# A minibinder against a PqqD family protein

The starting design is an 84-residue minibinder. Its second strand pairs with a strand of the target, a PqqD family protein from unclassified Chloroflexota, while its first helix lies across the neighboring sheet. Every structure here, and every gain, loss or neutral effect, is a computational estimate rather than a measurement.

Target: MPDQITDPLDQIYTKDPAIVARQIAGEMILVPIRQNVGDLESIYLLNETAVFAWQLLDGSITLADIRNRITNEFEVDEQNAGQDLLELMADLERVGAVVKV

Starting design: NPEELSDGVFKSKKALEKFPKELREALGEELLEKGAKTAEELKRESREIIRKIQKKNPNIEITFEVERLSEGLTQITFRFRQLN

Folding the sequences together gives this model.
Amino acid sequence: MPDQITDPLDQIYTKDPAIVARQIAGEMILVPIRQNVGDLESIYLLNETAVFAWQLLDGSITLADIRNRITNEFEVDEQNAGQDLLELMADLERVGAVVKV
Amino acid sequence: NPEELSDGVFKSKKALEKFPKELREALGEELLEKGAKTAEELKRESREIIRKIQKKNPNIEITFEVERLSEGLTQITFRFRQLN
Repeated sequence: MPDQITDPLDQIYTKDPAIVARQIAGEMILVPIRQNVGDLESIYLLNETAVFAWQLLDGSITLADIRNRITNEFEVDEQNAGQDLLELMADLERVGAVVKV
Repeated sequence: NPEELSDGVFKSKKALEKFPKELREALGEELLEKGAKTAEELKRESREIIRKIQKKNPNIEITFEVERLSEGLTQITFRFRQLN
């Protein structure tokens, strides 16, 4: 039986609408608007490269396309950009900031 | 009135929920304005901001942790505890 090979960079993500984003000087904070009565509340800071990726998450572009735009805009090689992007998406998904389309 | 007292004393669950959200937004914005780039800088700036807020809100204890999750993504987790 042949194995199915799925490239995670073919995935498409979009922003969760329950996240408020504020951009300052090329960086950004993400603030979940869901209220929690527990002891823990979190915010997330994105650096310039992560902001660049975040702003492209509109539900219409693959991670492979975003990776290519990152390598065109920043001094990072294609392999590291792809790996960093996959890790970023996994963490953003885990914290509820993005969802797979 | 609960909204006026939220600057110094939390009196209801609704006021407490609103206050942490606004506090998180203010903390995040001030941290970005100061331009902290390292975990140590983020911890130092967060401590200073929190100290100012707790001076105006002595009934609240605020603690925090800073963790880098991914390249370019940092999480700051706050814990709010009402004293008294």

Binder residues 72 to 80 run antiparallel to target residues 39 to 47, joined by backbone hydrogen bonds. Each candidate mutates the binder and is compared with the baseline, the best design so far.

## Lysine in place of Pro20, leucine in place of Lys21

In the first helix, Pro20 has no lasting target contact and Lys21 rests against target Ile33. The predicted effect is positive, and this candidate becomes the baseline. Lys20 forms a salt bridge with target Glu41, while Leu21 meets target Val31 and Ile33. Charge pairing, hydrophobic contact and removal of a helical proline could each contribute.

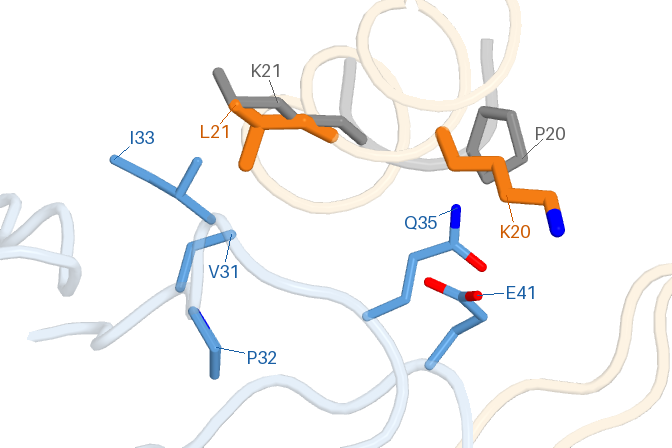
Lys20 and Leu21 near target Val31, Ile33 and Glu41, with old side chains gray, new ones orange and target residues blue. These views use one predicted model apiece and draw its polar contacts as dashes; a bond that most other predictions lack is treated as absent in the text.

## Isoleucine in place of Leu42

Leu42, in the second helix, only grazes target Leu45. The mutation is predicted to be helpful and is carried forward. Ile42 settles against Leu45, although binder Ile76 loses touch with it. The different branching may suit this hydrophobic spot better.

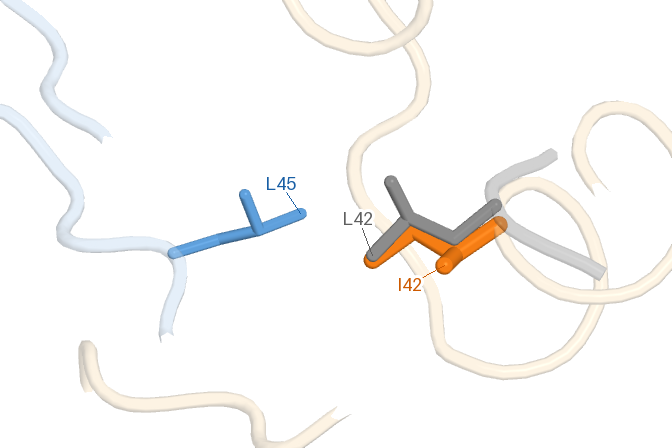
Isoleucine in place of Leu42, beside target Leu45.

## Glutamate in place of Leu21, methionine in place of Leu31

In this baseline, Leu21 brushes target Val31 and Pro32, and Leu31 brushes target Leu45. The predicted effect is strongly negative. Met31 reaches target Ile24 and Ile29, but Glu21 finds no stable partner, and binder Arg24 loses some contacts. An acid may suit this nonpolar patch poorly, though methionine could share the blame.

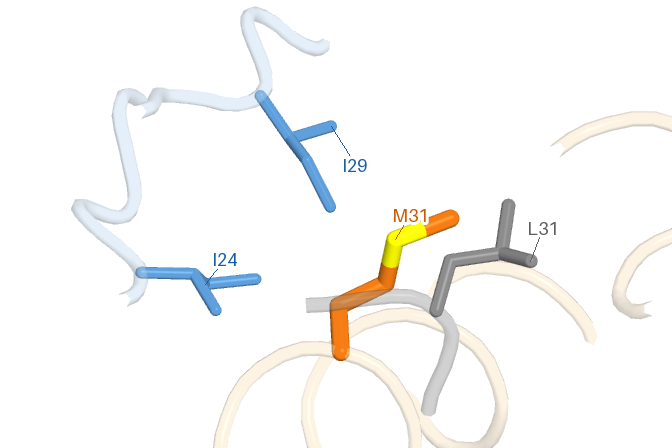
Methionine in place of Leu31 near target Ile24 and Ile29, with the old binder laid onto the new pose.

## Arginine in place of Lys20, alanine in place of Gln75

Lys20 pairs with target Glu41, and Gln75, on the second strand, hydrogen-bonds to target Tyr44. Together the mutations are predicted to be harmful. Arg20 keeps the salt bridge. Ala75 still touches Tyr44 but cannot make the hydrogen bond, and binder Leu73 loses contact with that ring. Weaker engagement of Tyr44 is a plausible cause.

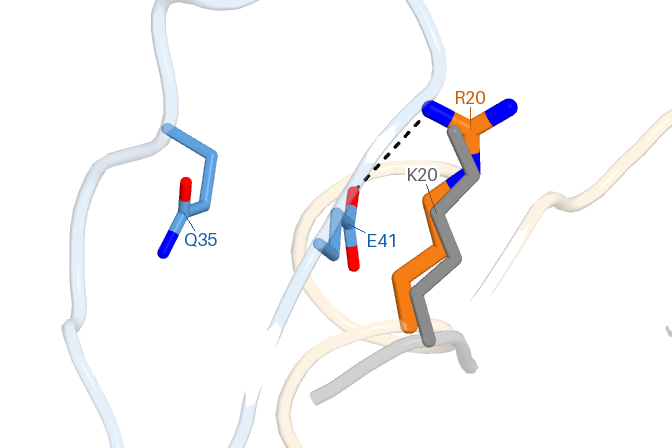
Arginine in place of Lys20, near target Gln35 and Glu41.

## Isoleucine in place of Glu25 and of Thr74

Glu25, in the first helix, skims target Val20, Ile29 and Val31, while Thr74 pairs through its backbone with target Leu45. The predicted effect is positive, and both mutations join the baseline. Ile25 nestles against target Val20 and Val31, Ile74 keeps the backbone bond, and binder Ile76 regains Leu45. A hydrocarbon probably suits these valines better than a carboxylate, though neither mutation is tested alone.

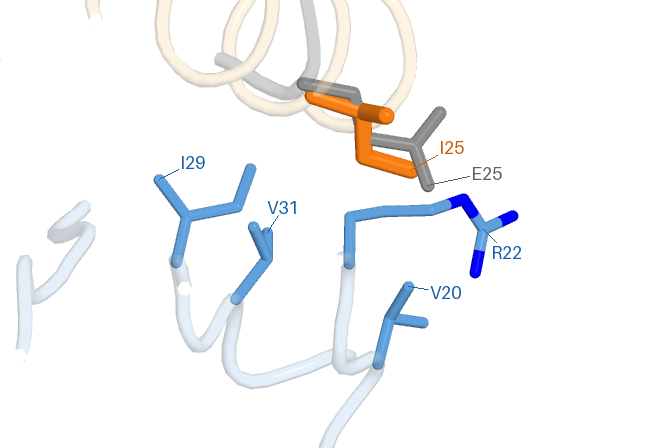
Isoleucine in place of Glu25, among target Val20, Arg22, Ile29 and Val31.

## Lysine in place of Arg79

Arg79, late in the second strand, forms a salt bridge with target Asp39. The mutation is predicted to be harmless but no improvement, so arginine stays. Lys79 holds no lasting contact, suggesting that this bridge contributes little.

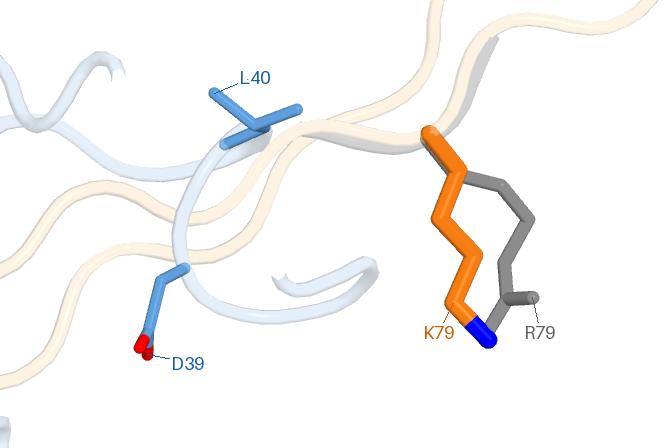
Lysine in place of Arg79, near target Asp39 and Leu40.

## Aspartate in place of Glu33

Glu33, in the first helix, leans on target Ile24. The predicted effect is neutral, leaving the baseline unchanged. The shorter Asp33 scarcely reaches Ile24, so this contact appears dispensable.

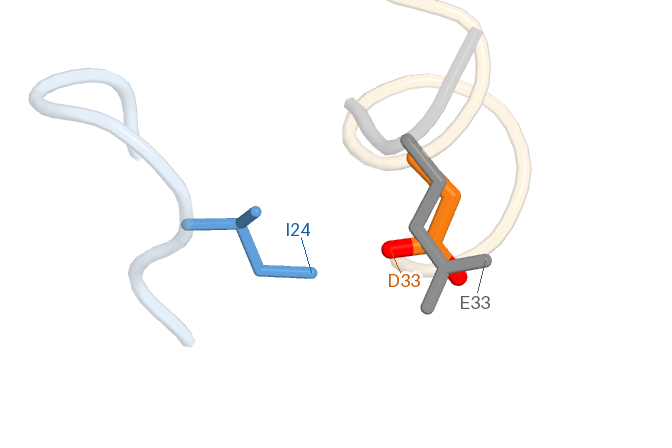
Aspartate in place of Glu33, beside target Ile24.

## Alanine in place of Ser70, lysine in place of Ile76

Ser70, on the first strand, touches target Glu87 and hydrogen-bonds to target Asp91. Ile76 covers target Ile43 and Leu45. This candidate is predicted to be very harmful. Ala70 bonds to Asp91 through its backbone, while Lys76 keeps its strand pairing and Ile43 but loses Leu45. Placing a charge among hydrophobic side chains is the likelier cost.

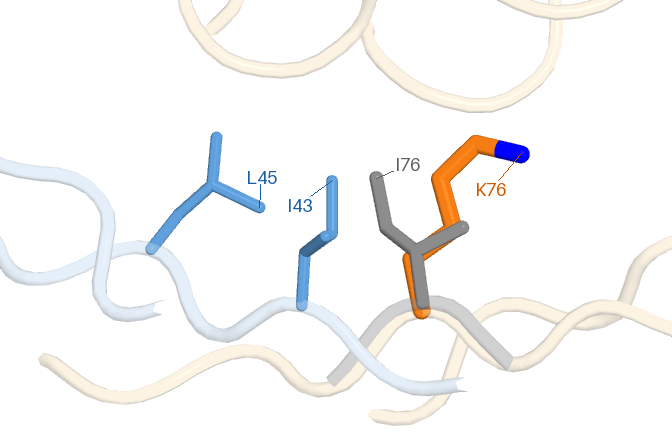
Lysine in place of Ile76, near target Ile43 and Leu45.

## Valine in place of Leu69, methionine in place of Ile74

Leu69, on the first strand, spans target Tyr44 and Asp91, and Ile74 makes a backbone bond to target Leu45. Here the predicted effect is negative. The shorter Val69 loses Tyr44, while Met74 preserves the bond. Lost reach may matter, as may methionine's weaker preference for strands.

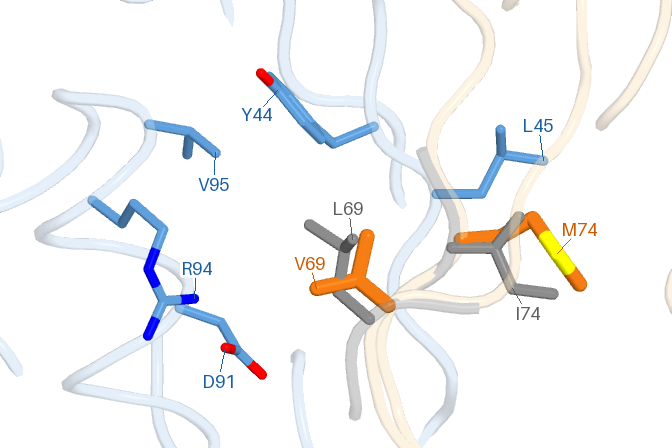
Val69 and Met74 near target Tyr44, Leu45, Asp91, Arg94 and Val95.

## Tyrosine in place of Leu32, asparagine in place of Arg79

Leu32, in the first helix, fits against target Ile24, Glu27, Met28 and Ile29, while Arg79 pairs with target Asp39. The combination is predicted to be harmful. Tyr32 retains only Ile24, and Asn79 has no stable partner. Since lysine lost the same salt bridge without penalty, suspicion falls on a poor fit of the tyrosine ring.

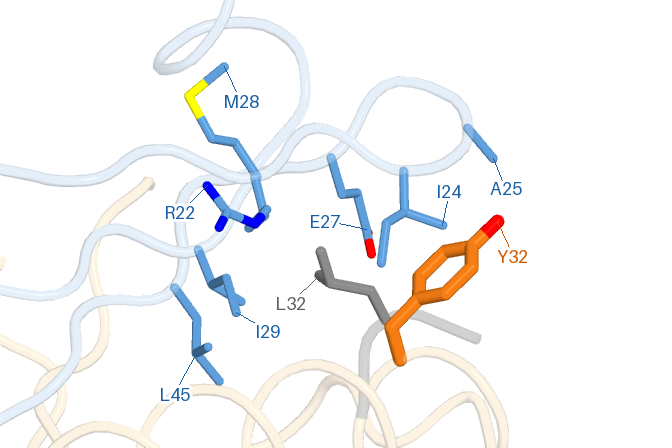
Tyrosine in place of Leu32, near target Ile24, Glu27, Met28 and Ile29.

## Alanine in place of Leu69, proline in place of Leu73

Leu69 touches target Tyr44 and Asp91. Leu73, on the second strand, sits among target Tyr44, Leu46, Leu88 and Leu92. The predicted effect is sharply negative. Ala69 loses both partners and Pro73 loses Leu92. Hydrogen bonds from binder Ser70 to target Asp91 and binder Gly72 to target Asn47 also vanish. Proline's rigid backbone may distort the turn, compounding the lost packing.

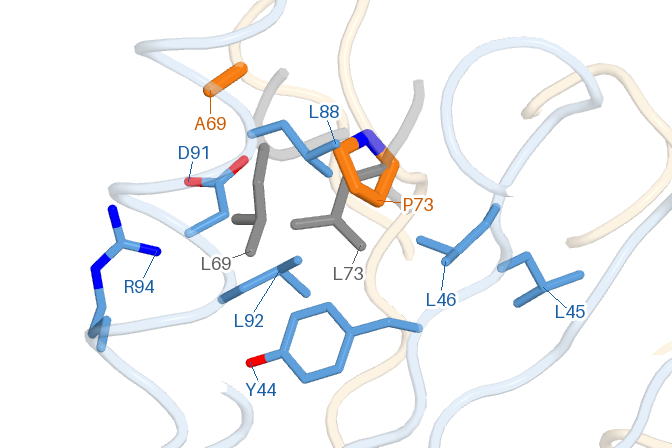
Ala69 and Pro73 near target Tyr44, Leu46, Leu88, Asp91 and Leu92.

## Valine in place of Arg24, isoleucine in place of Leu73

Arg24, in the first helix, touches target Val31 and Ile43, forms a salt bridge with target Glu41 and hydrogen-bonds to the target backbone. Leu73 occupies the pocket beside target Tyr44. The pair is predicted to be harmless, without gain, and is not kept. Val24 retains only Ile43, Ile73 loses target Leu92, and binder Lys20 loses its salt bridge. The contacts do not explain this tolerance, but the bridges to Glu41 look nonessential.

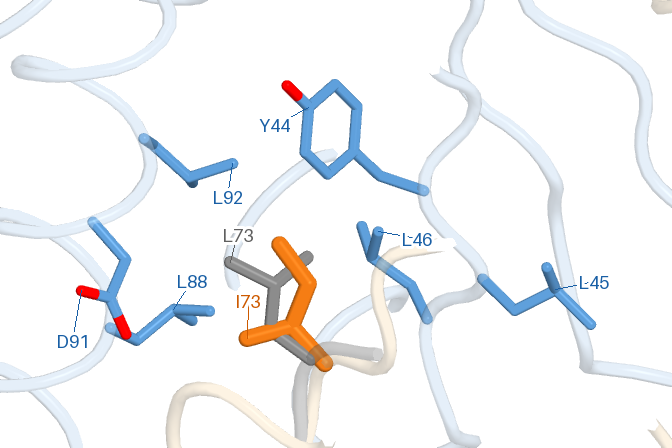
Isoleucine in place of Leu73, among target Tyr44, Leu46, Leu88 and Leu92.

## Isoleucine in place of Leu21, phenylalanine in place of Gln75

Leu21 rests on target Ile33, and Gln75 hydrogen-bonds to target Tyr44. For this candidate the predicted effect is negative. Ile21 keeps its contact, while Phe75 lies against target Ser42 and Tyr44 without the hydrogen bond. Binder Ser70 and Thr77 also lose hydrogen bonds. As with alanine, losing glutamine's amide may be the cost.

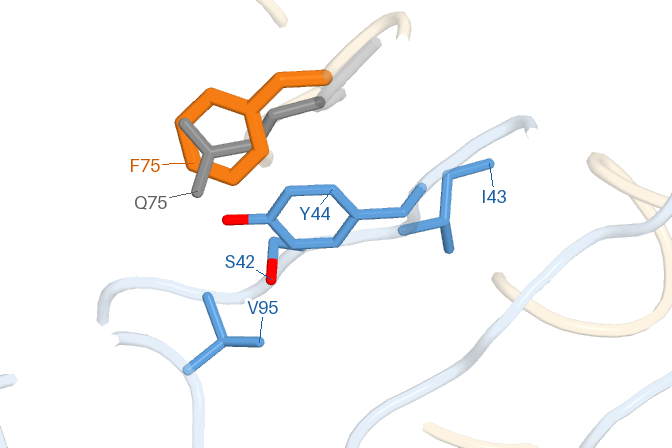
Phenylalanine in place of Gln75, near target Ser42, Ile43, Tyr44 and Val95.

## Asparagine in place of Glu17

Glu17, in the first helix, lies near the like charge of target Glu41. The mutation is predicted to make no real difference and is set aside. Asn17 removes the charge and lightly brushes target Gln35, so any repulsion was probably weak.

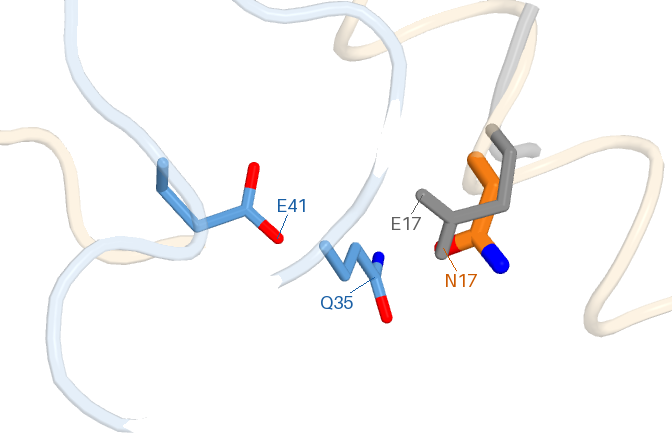
Asparagine in place of Glu17, near target Gln35 and Glu41.

## Tyrosine in place of Leu73, histidine in place of Phe78

Leu73 fills its hydrophobic pocket, while Phe78, further along the strand, lies against target Glu41 and Ile43. These mutations are predicted to be severely harmful. Tyr73 gains hydrogen bonds to target Asp91 and the Glu87 backbone but loses target Leu92. His78 keeps its strand pairing but no longer lies against Glu41. The new polar bonds apparently cannot offset poorer packing at one or both sites.

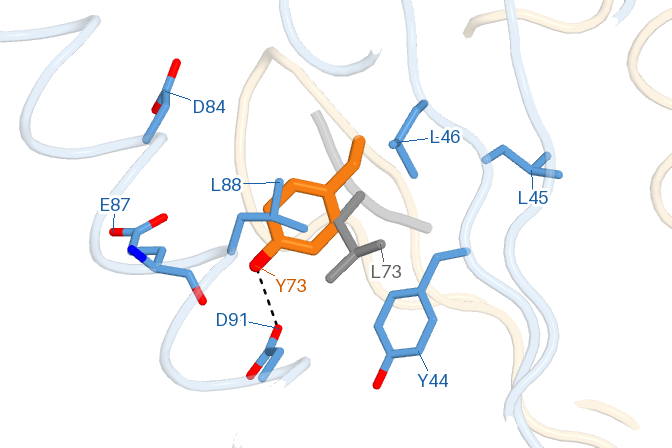
Tyrosine in place of Leu73, near target Tyr44, Leu46, Glu87, Leu88 and Asp91.

## Glutamine in place of Leu31, alanine in place of Leu32

Leu31 contacts target Leu45, and Leu32 meets target Ile24, Glu27, Met28 and Ile29. The predicted effect is negative by a wide margin. Gln31 only grazes target Glu27 and Leu45, and Ala32 retains just Ile24. The helix probably loses much of its hydrophobic grip on the sheet.

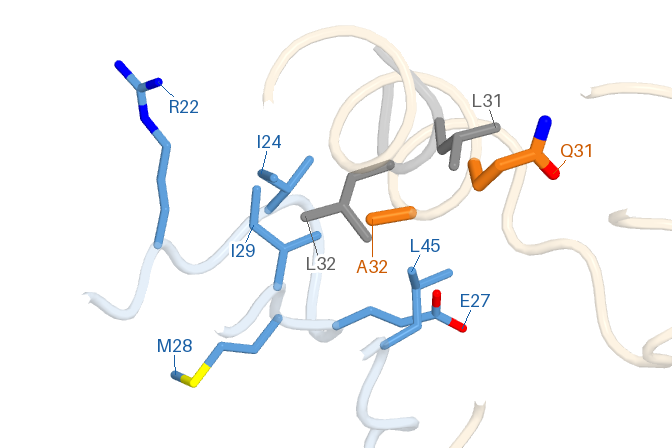
Gln31 and Ala32 near target Ile24, Glu27, Met28, Ile29 and Leu45.

## What this target wants from a binder

The best design carries Lys20, Leu21, Ile25, Ile42 and Ile74. It is predicted to be far better than the start, with a confidently modelled interface.

Final design: NPEELSDGVFKSKKALEKFKLELRIALGEELLEKGAKTAEEIKRESREIIRKIQKKNPNIEITFEVERLSEGLIQITFRFRQLN

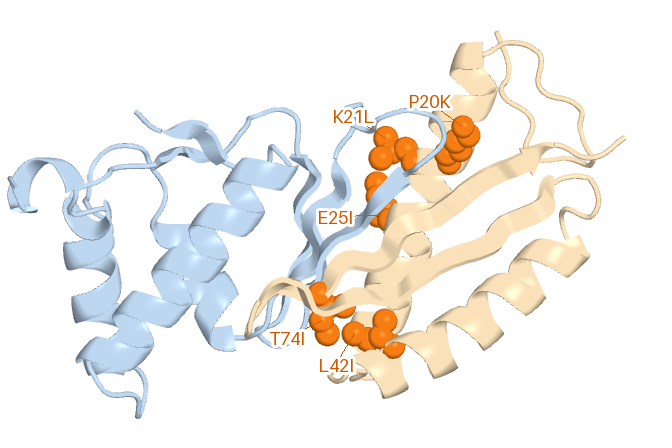
The final complex, with the target pale blue, the binder pale orange and side chains that differ from the start as orange spheres.

The predictions favor a paired strand flanked by well-fitted hydrophobic side chains. On the binder's strands, that means leucine or isoleucine at 73 in the pocket of target Tyr44, Leu46 and Leu88, isoleucine at 74 and 76, and phenylalanine at 78 over target Ile43. Leu69 and a hydrogen-bonding Gln75 flank target Tyr44. On the helices, the favored residues are Leu21 and Ile25 on the target's Val20, Val31 and Ile33 patch, Leu32 against target Ile24 and Ile29, and Leu31 and Ile42 against target Leu45.

Binder positions 17, 33 and 79 appear more forgiving, and the salt bridges to target Asp39 and Glu41 seem secondary. The predictions disfavor charge at 21 or 76, proline or tyrosine at 73, shorter side chains at 69, nonpolar ones at 75, and replacing either leucine at 31 and 32. Each of these warnings comes from paired mutations, so the individual blame remains an inference.